# A minibinder for a nucleotidyltransferase domain

The target was a bacterial polymerase beta nucleotidyltransferase domain-containing protein. The surface covered by the binder ran from an aromatic and nonpolar patch, across strands and loops bearing aspartates, to an acidic helix.

Target sequence: MQIIADTLRPYAKKITTIGLFGSRATGTYRENSDIDLVLYGTLDENDVDHLHTLFEESSLPVKVDVMAYHLIDYPPLKAHVTAVMRPLFSKGNDFDPL

Starting binder, 77 residues: MPNYNKMTVKEYLELIKDFGKQFGEDAKDFVKEAEKRARRLMEENGPNEEVPADTIDDLFKGIRRFLRRRRRRRRLQ

All structures and binding outcomes described here were computed rather than measured.

In the starting model, the binder's N-terminal loop and first helix met the target around Tyr74, Pro76 and His80. Its third helix spanned the site and presented arginines to the target's Glu45 and Asp49. Each trial altered the parent, the best design up to that point, and was compared with it. Replacements always refer to the binder.

## The patch from Tyr74 to His80

In silico, Gln22Met + Phe60Tyr lowered affinity for the target. Met22, in the first helix, rested on the target's Tyr74 as glutamine had. In the third helix, Phe60 had lain against the target's Pro76, Leu77 and His80, but tyrosine lost Pro76, as did binder Leu15. The added hydroxyl may have suited this nonpolar spot poorly, though neither replacement was tested alone.

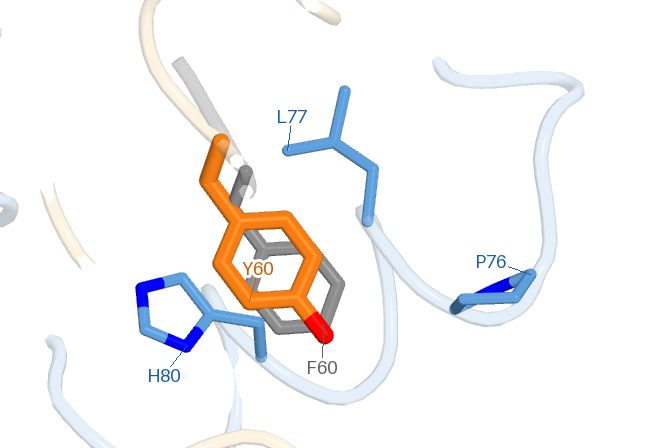
Phe60Tyr beside target Pro76, Leu77 and His80, with the old side chain gray, the new one orange and target residues blue. Each close-up shows one of several predicted models, with close polar atoms joined by dashes; some don't hold up in repeat predictions, and the text doesn't count them.

Predicted binding stayed level with Tyr4Met + Leu15Ser, so the parent was retained. In the N-terminal loop, methionine preserved tyrosine's contacts with the target's Pro76, Ala79 and His80, including a backbone hydrogen bond to His80. Ser15, in the first helix, gave up leucine's contact with Pro76, while binder Lys61 gained a salt bridge to the target's Asp36.

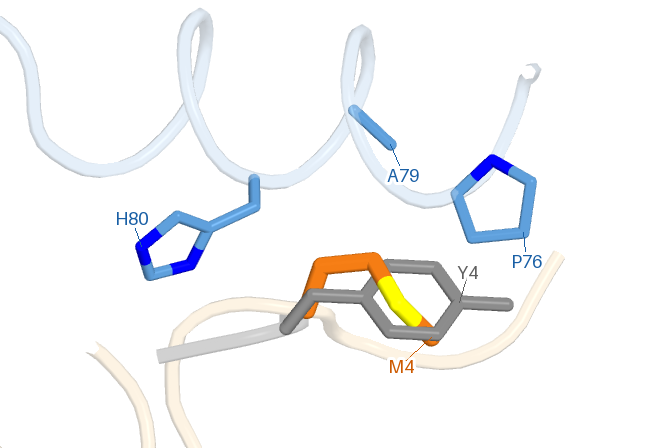
Tyr4Met with target Pro76, Ala79 and His80.

The computed effect of Tyr4Leu + Gln22Tyr was to reduce target engagement. Leu4 kept the same partners as tyrosine. Tyr22 stayed on the target's Tyr74 and added a hydrogen bond to the backbone of Asp73, so the contacts did not explain the decline.

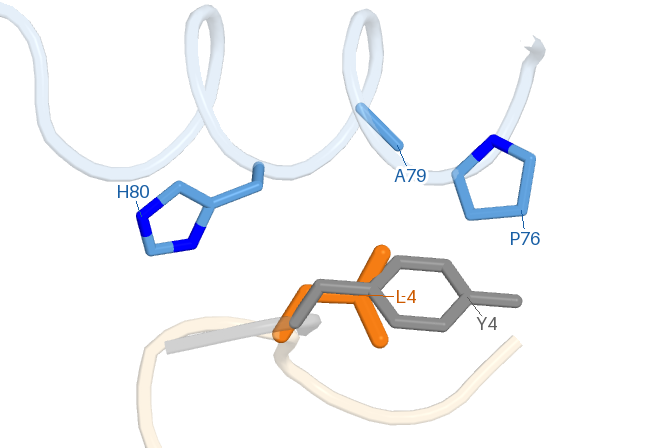
Tyr4Leu with target Pro76, Ala79 and His80.

## The central strands and nearby loops

Lys61Ile left the binder neither more nor less potent in the prediction and was not adopted. This third-helix lysine had formed a salt bridge with the target's Asp34, whereas isoleucine only grazed Phe21, Gly22 and Asp36. New contacts elsewhere, including a salt bridge from binder Arg65 to target Asp65, may have compensated.

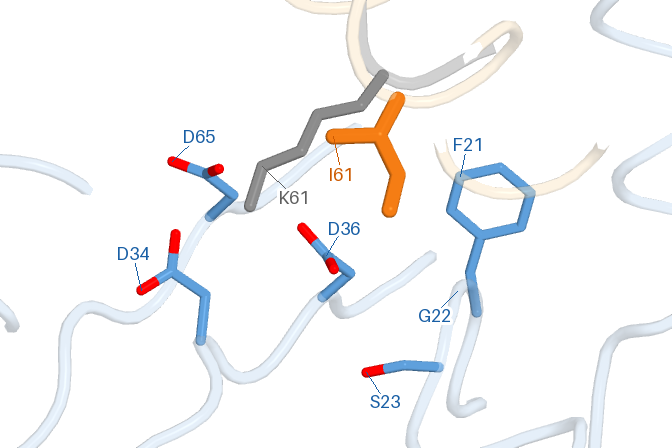
Lys61Ile among target Phe21, Gly22, Ser23, Asp34, Asp36 and Asp65.

In silico, Lys6Arg + Arg64Tyr raised affinity, and this design became the parent. Loop position 6 had no steady target contact with either residue. In the third helix, Arg64 had touched the target's Phe21, Met67 and Leu77 and paired with Asp65. Tyrosine instead lay against Val66, Met67 and Leu77 and hydrogen-bonded to the Val66 backbone.

A ring with a polar tip plausibly suited these nonpolar side chains and the exposed strand backbone, although the pairing left the credit uncertain. Binder Arg65 took over the salt bridge to the target's Asp65, and binder Lys61 switched from Asp34 to Asp36.

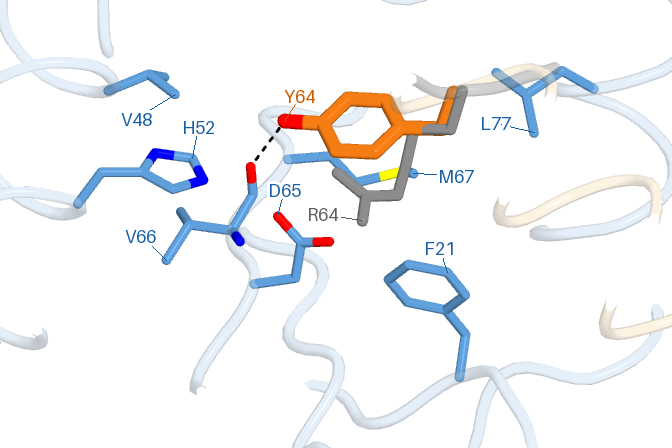
Arg64Tyr with target Phe21, Val48, His52, Asp65, Val66, Met67 and Leu77.

Modelled binding rose with Asp57Ser alone, which was carried forward. In the parent, this third-helix aspartate had hydrogen-bonded to the backbone of the target's Gly22 and Ser23. Serine merely rested against Gly22, but binder Lys61 regained Asp34 while keeping Asp36. Removing a negative charge near these target aspartates may have been worth more than the lost hydrogen bonds.

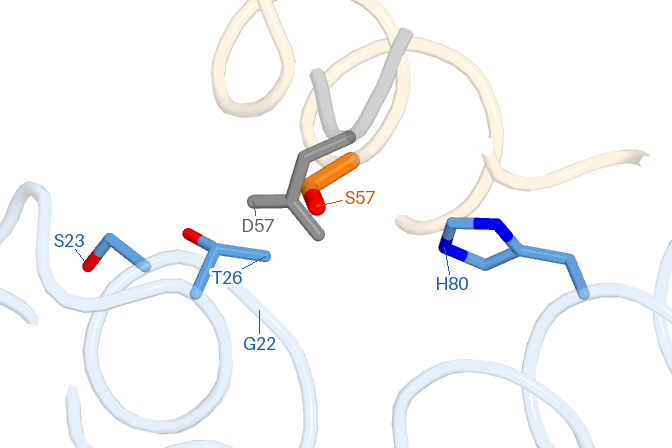
Asp57Ser with target Gly22, Ser23, Thr26 and His80.

## The acidic helix and the edges of the patch

Predicted target engagement fell with Phe23Met + Arg71Val. Met23, in the first helix, kept phenylalanine's contact with the target's Tyr74. Arg71, in the third, had formed salt bridges with the target's Glu45 and Asp73, whereas the short, uncharged valine hardly reached Glu45. Losing those charge pairs was a plausible cause, but the loss of the ring at 23 may also have mattered.

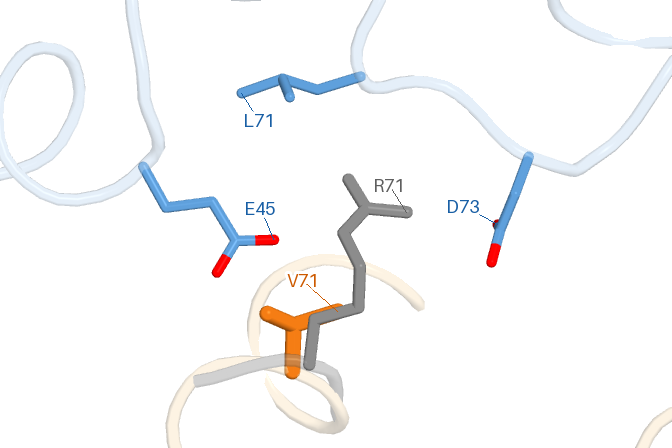
Arg71Val with target Glu45, Leu71 and Asp73.

Tyr4Trp + Arg71Leu rendered the binder less potent in the model. Tryptophan preserved the contacts with the target's Pro76, Ala79 and His80. Leucine, like valine, forfeited the salt bridges and only brushed the target's Glu45 and Leu71, again suggesting that this acidic spot favored a positive charge.

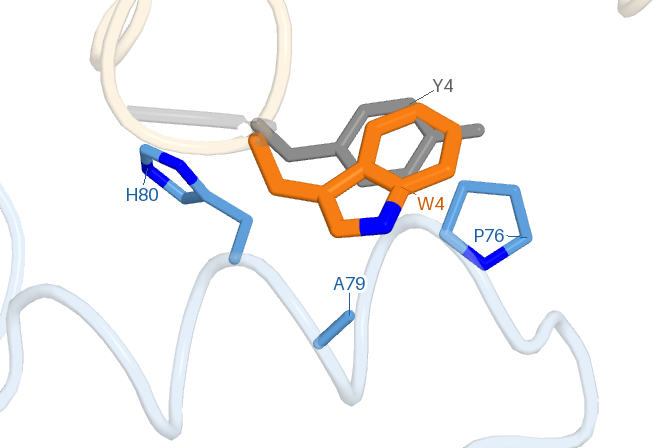
Tyr4Trp with target Pro76, Ala79 and His80.

In silico, Asn3Gln + Arg72Ala did not alter affinity, and the parent stood. Loop residue Asn3 had lacked a steady contact, while Gln3 touched the target's Ala83 and made a backbone-to-backbone hydrogen bond with His80. Ala72, in the third helix, lost arginine's salt bridge to the target's Asp49, and binder Asn5 left Val84. Gains and losses may have cancelled, or each may have mattered little.

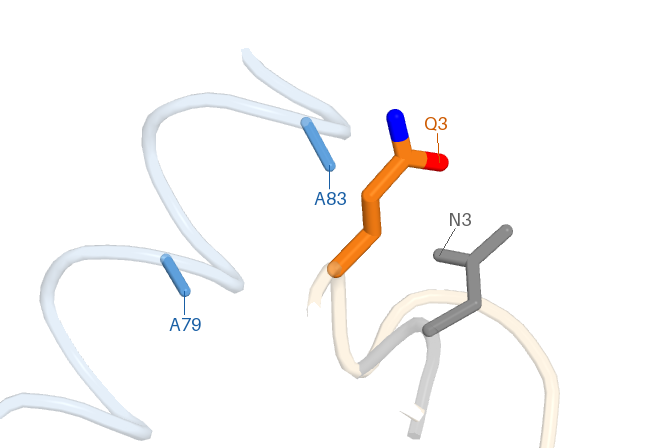
Asn3Gln near target Ala79 and Ala83.

Binding was predicted to drop with Gln22Trp + Glu35Arg. Position 35, in the second helix, had no steady target contact before or after. Trp22 added the target's Pro75 to the existing Tyr74 contact, but binder Tyr64 lost touch with Asp65 and Leu77. Bulk at 22 may have disturbed how the binder sat.

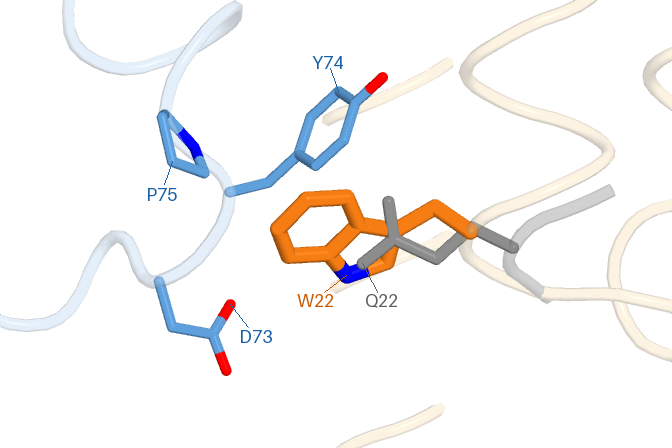
Gln22Trp with target Asp73, Tyr74 and Pro75.

## The third helix and the N-terminal loop

The modelled effect of Lys61Ile + Arg72His was weaker engagement. Ile61 touched the target's Gly22 and Asp36 but could not replace lysine's salt bridges to Asp34 and Asp36. His72 scarcely met arginine's former partner, Asp49, and binder Arg71 lost Asp73. Lys61Ile had been neutral in an earlier parent, so either the lysine now mattered more or the second replacement tipped the balance.

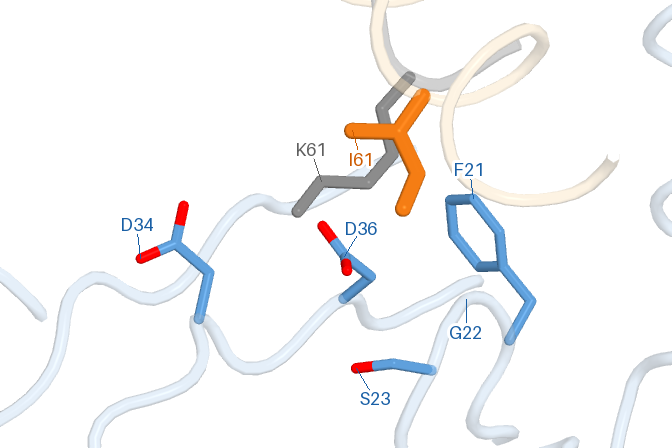
Lys61Ile with target Phe21, Gly22, Ser23, Asp34 and Asp36.

Asn5Ser + Ser57Thr left predicted potency about the same and was set aside. Loop residue Asn5 had rested on the target's Ala83 and Val84, which serine only skimmed, along with His80. Threonine, also small and uncharged, kept Ser57's contact with the target's Gly22.

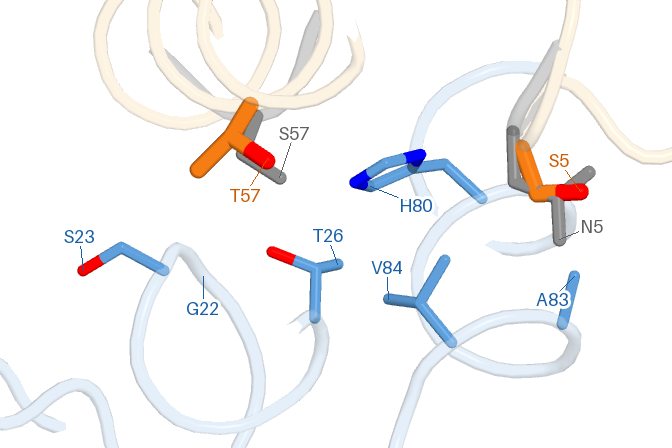
Ser57Thr and Asn5Ser with target Gly22, Ser23, Thr26, His80, Ala83 and Val84.

In silico, Arg65Lys + Arg68Leu, both in the third helix, lowered affinity. Lys65 preserved the salt bridges to the target's Asp34 and Asp65, though it lay near the like-charged Lys63. Arg68 had paired with the target's Asp49 and hydrogen-bonded to His52, and leucine traded these for contact with Met67. That sacrifice of polar interactions seemed the likelier cause.

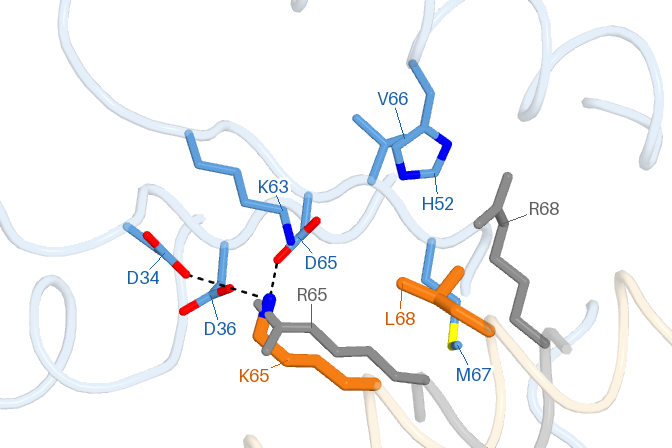
Arg65Lys and Arg68Leu with target Asp34, Asp36, His52, Lys63, Asp65, Val66 and Met67.

Computed binding rose with Asn5Ala + Phe23Tyr, giving a new parent. Alanine made only glancing contact where asparagine had met the target's Ala83 and Val84, and Tyr23 stayed against Tyr74. Elsewhere, binder Asn3 gained contact with Ala83 and a backbone hydrogen bond with His80, while binder Arg71 bonded to the backbone of the target's Leu71. A subtle resettling may have helped, but neither replacement could be credited alone.

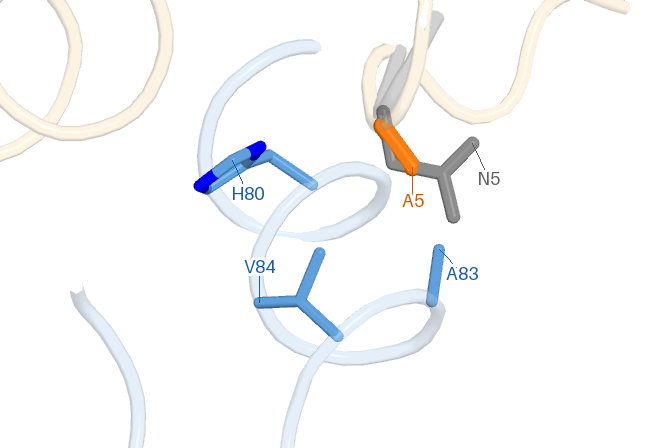
Asn5Ala with target His80, Ala83 and Val84.

Target engagement was predicted to weaken with Leu67Lys + Arg71His. In the third helix, Lys67 exchanged leucine's contact with the target's Tyr74 for a salt bridge to Asp73. His71 lost arginine's salt bridges and backbone hydrogen bond, and binder Arg75 also let go of the target's Glu45. The new charge pair apparently did not make up for these losses.

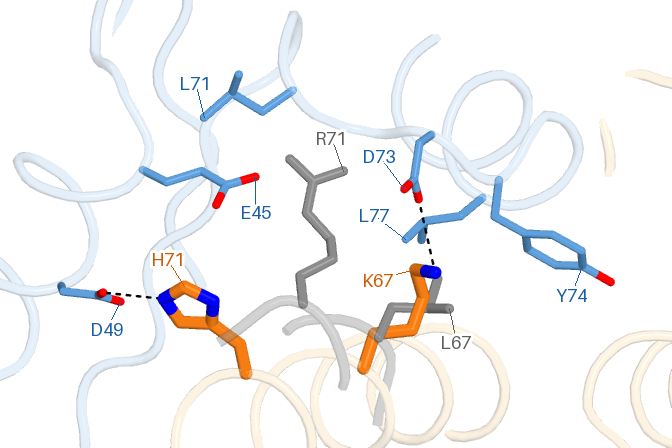
Arg71His and Leu67Lys with target Glu45, Asp49, Leu71, Asp73, Tyr74 and Leu77.

Ser57Thr + Ile63Met made the binder less potent in the prediction. Both third-helix positions kept their target partners, Gly22 and Tyr74 respectively, but binder Arg68 and Arg71 lost their hydrogen bonds to the target's His52 and Leu71. Since Thr57 had appeared in a neutral pair, suspicion fell tentatively on the more flexible methionine.

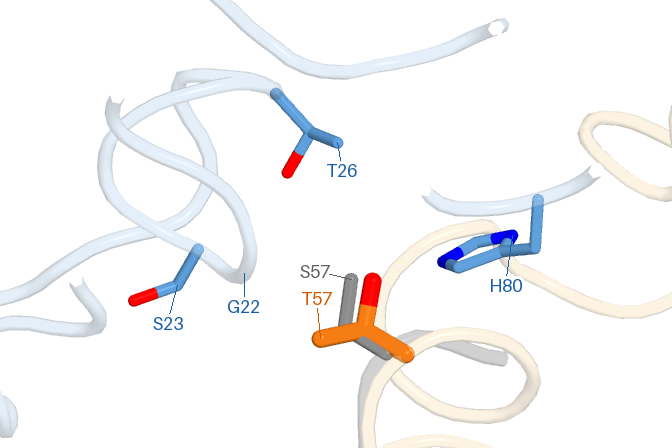
Ser57Thr with target Gly22, Ser23, Thr26 and His80.

In silico, Met1Ser + Glu35Leu raised affinity, and both replacements were kept. Neither the N-terminal residue nor position 35 in the second helix contacted the target steadily, before or after. Binder Asn3 even lost its hold on the target's His80 and Ala83, so the contacts offered no explanation.

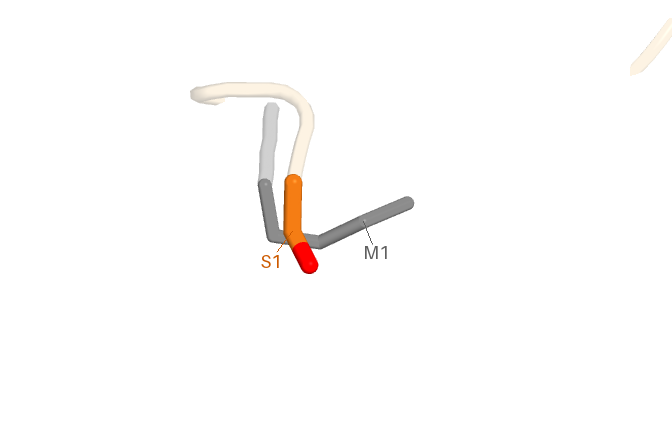
Met1Ser, with no target residue close enough to be drawn.

## The assembled interface

The best design carried Met1Ser + Asn5Ala + Lys6Arg + Phe23Tyr + Glu35Leu + Asp57Ser + Arg64Tyr. It was predicted to bind far better than the starting binder, and its interface was modelled with confidence.

Final sequence: SPNYARMTVKEYLELIKDFGKQYGEDAKDFVKEALKRARRLMEENGPNEEVPADTISDLFKGIYRFLRRRRRRRRLQ

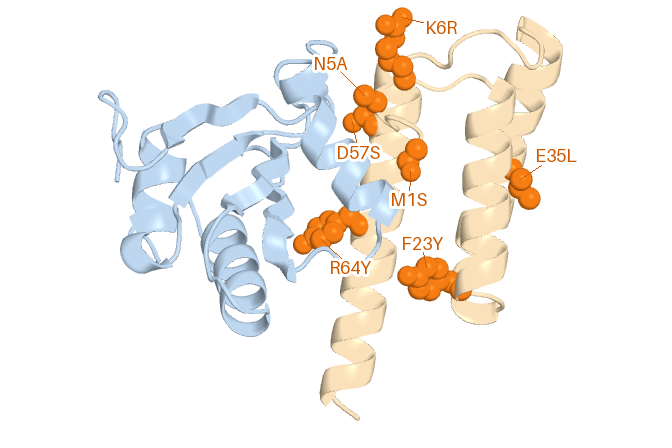
The final complex, with the target pale blue, the binder pale orange and side chains that differ from the start as orange spheres.

## What the predictions favored

The predictions favored a largely nonpolar cover for the target's aromatic patch. Binder Phe19, Tyr23, Ile63 and Leu67 gathered around Tyr74, while Tyr4, Leu15 and Phe60 met Pro76. At the center, they favored tyrosine at binder position 64, reaching the target's Val66 backbone, and a small, uncharged residue at 57 beside Gly22. Only Asp57Ser was shown to help in isolation.

The acidic surface favored long, positive side chains: binder Lys61 and Arg65 toward the target's Asp34, Asp36 and Asp65, and Arg68, Arg71, Arg72 and Arg75 toward Glu45 and Asp49. Lys61 and Arg72 could each be lost in some settings without a predicted cost.

The changes to avoid, on the evidence of paired replacements, were removing arginine at binder position 68 or 71, putting methionine or a large ring at 22, and introducing tyrosine at 60, methionine at 63 or lysine at 67. Aspartate at 57 was disfavored despite its hydrogen bonds, a reminder that more contacts did not reliably mean stronger predicted binding.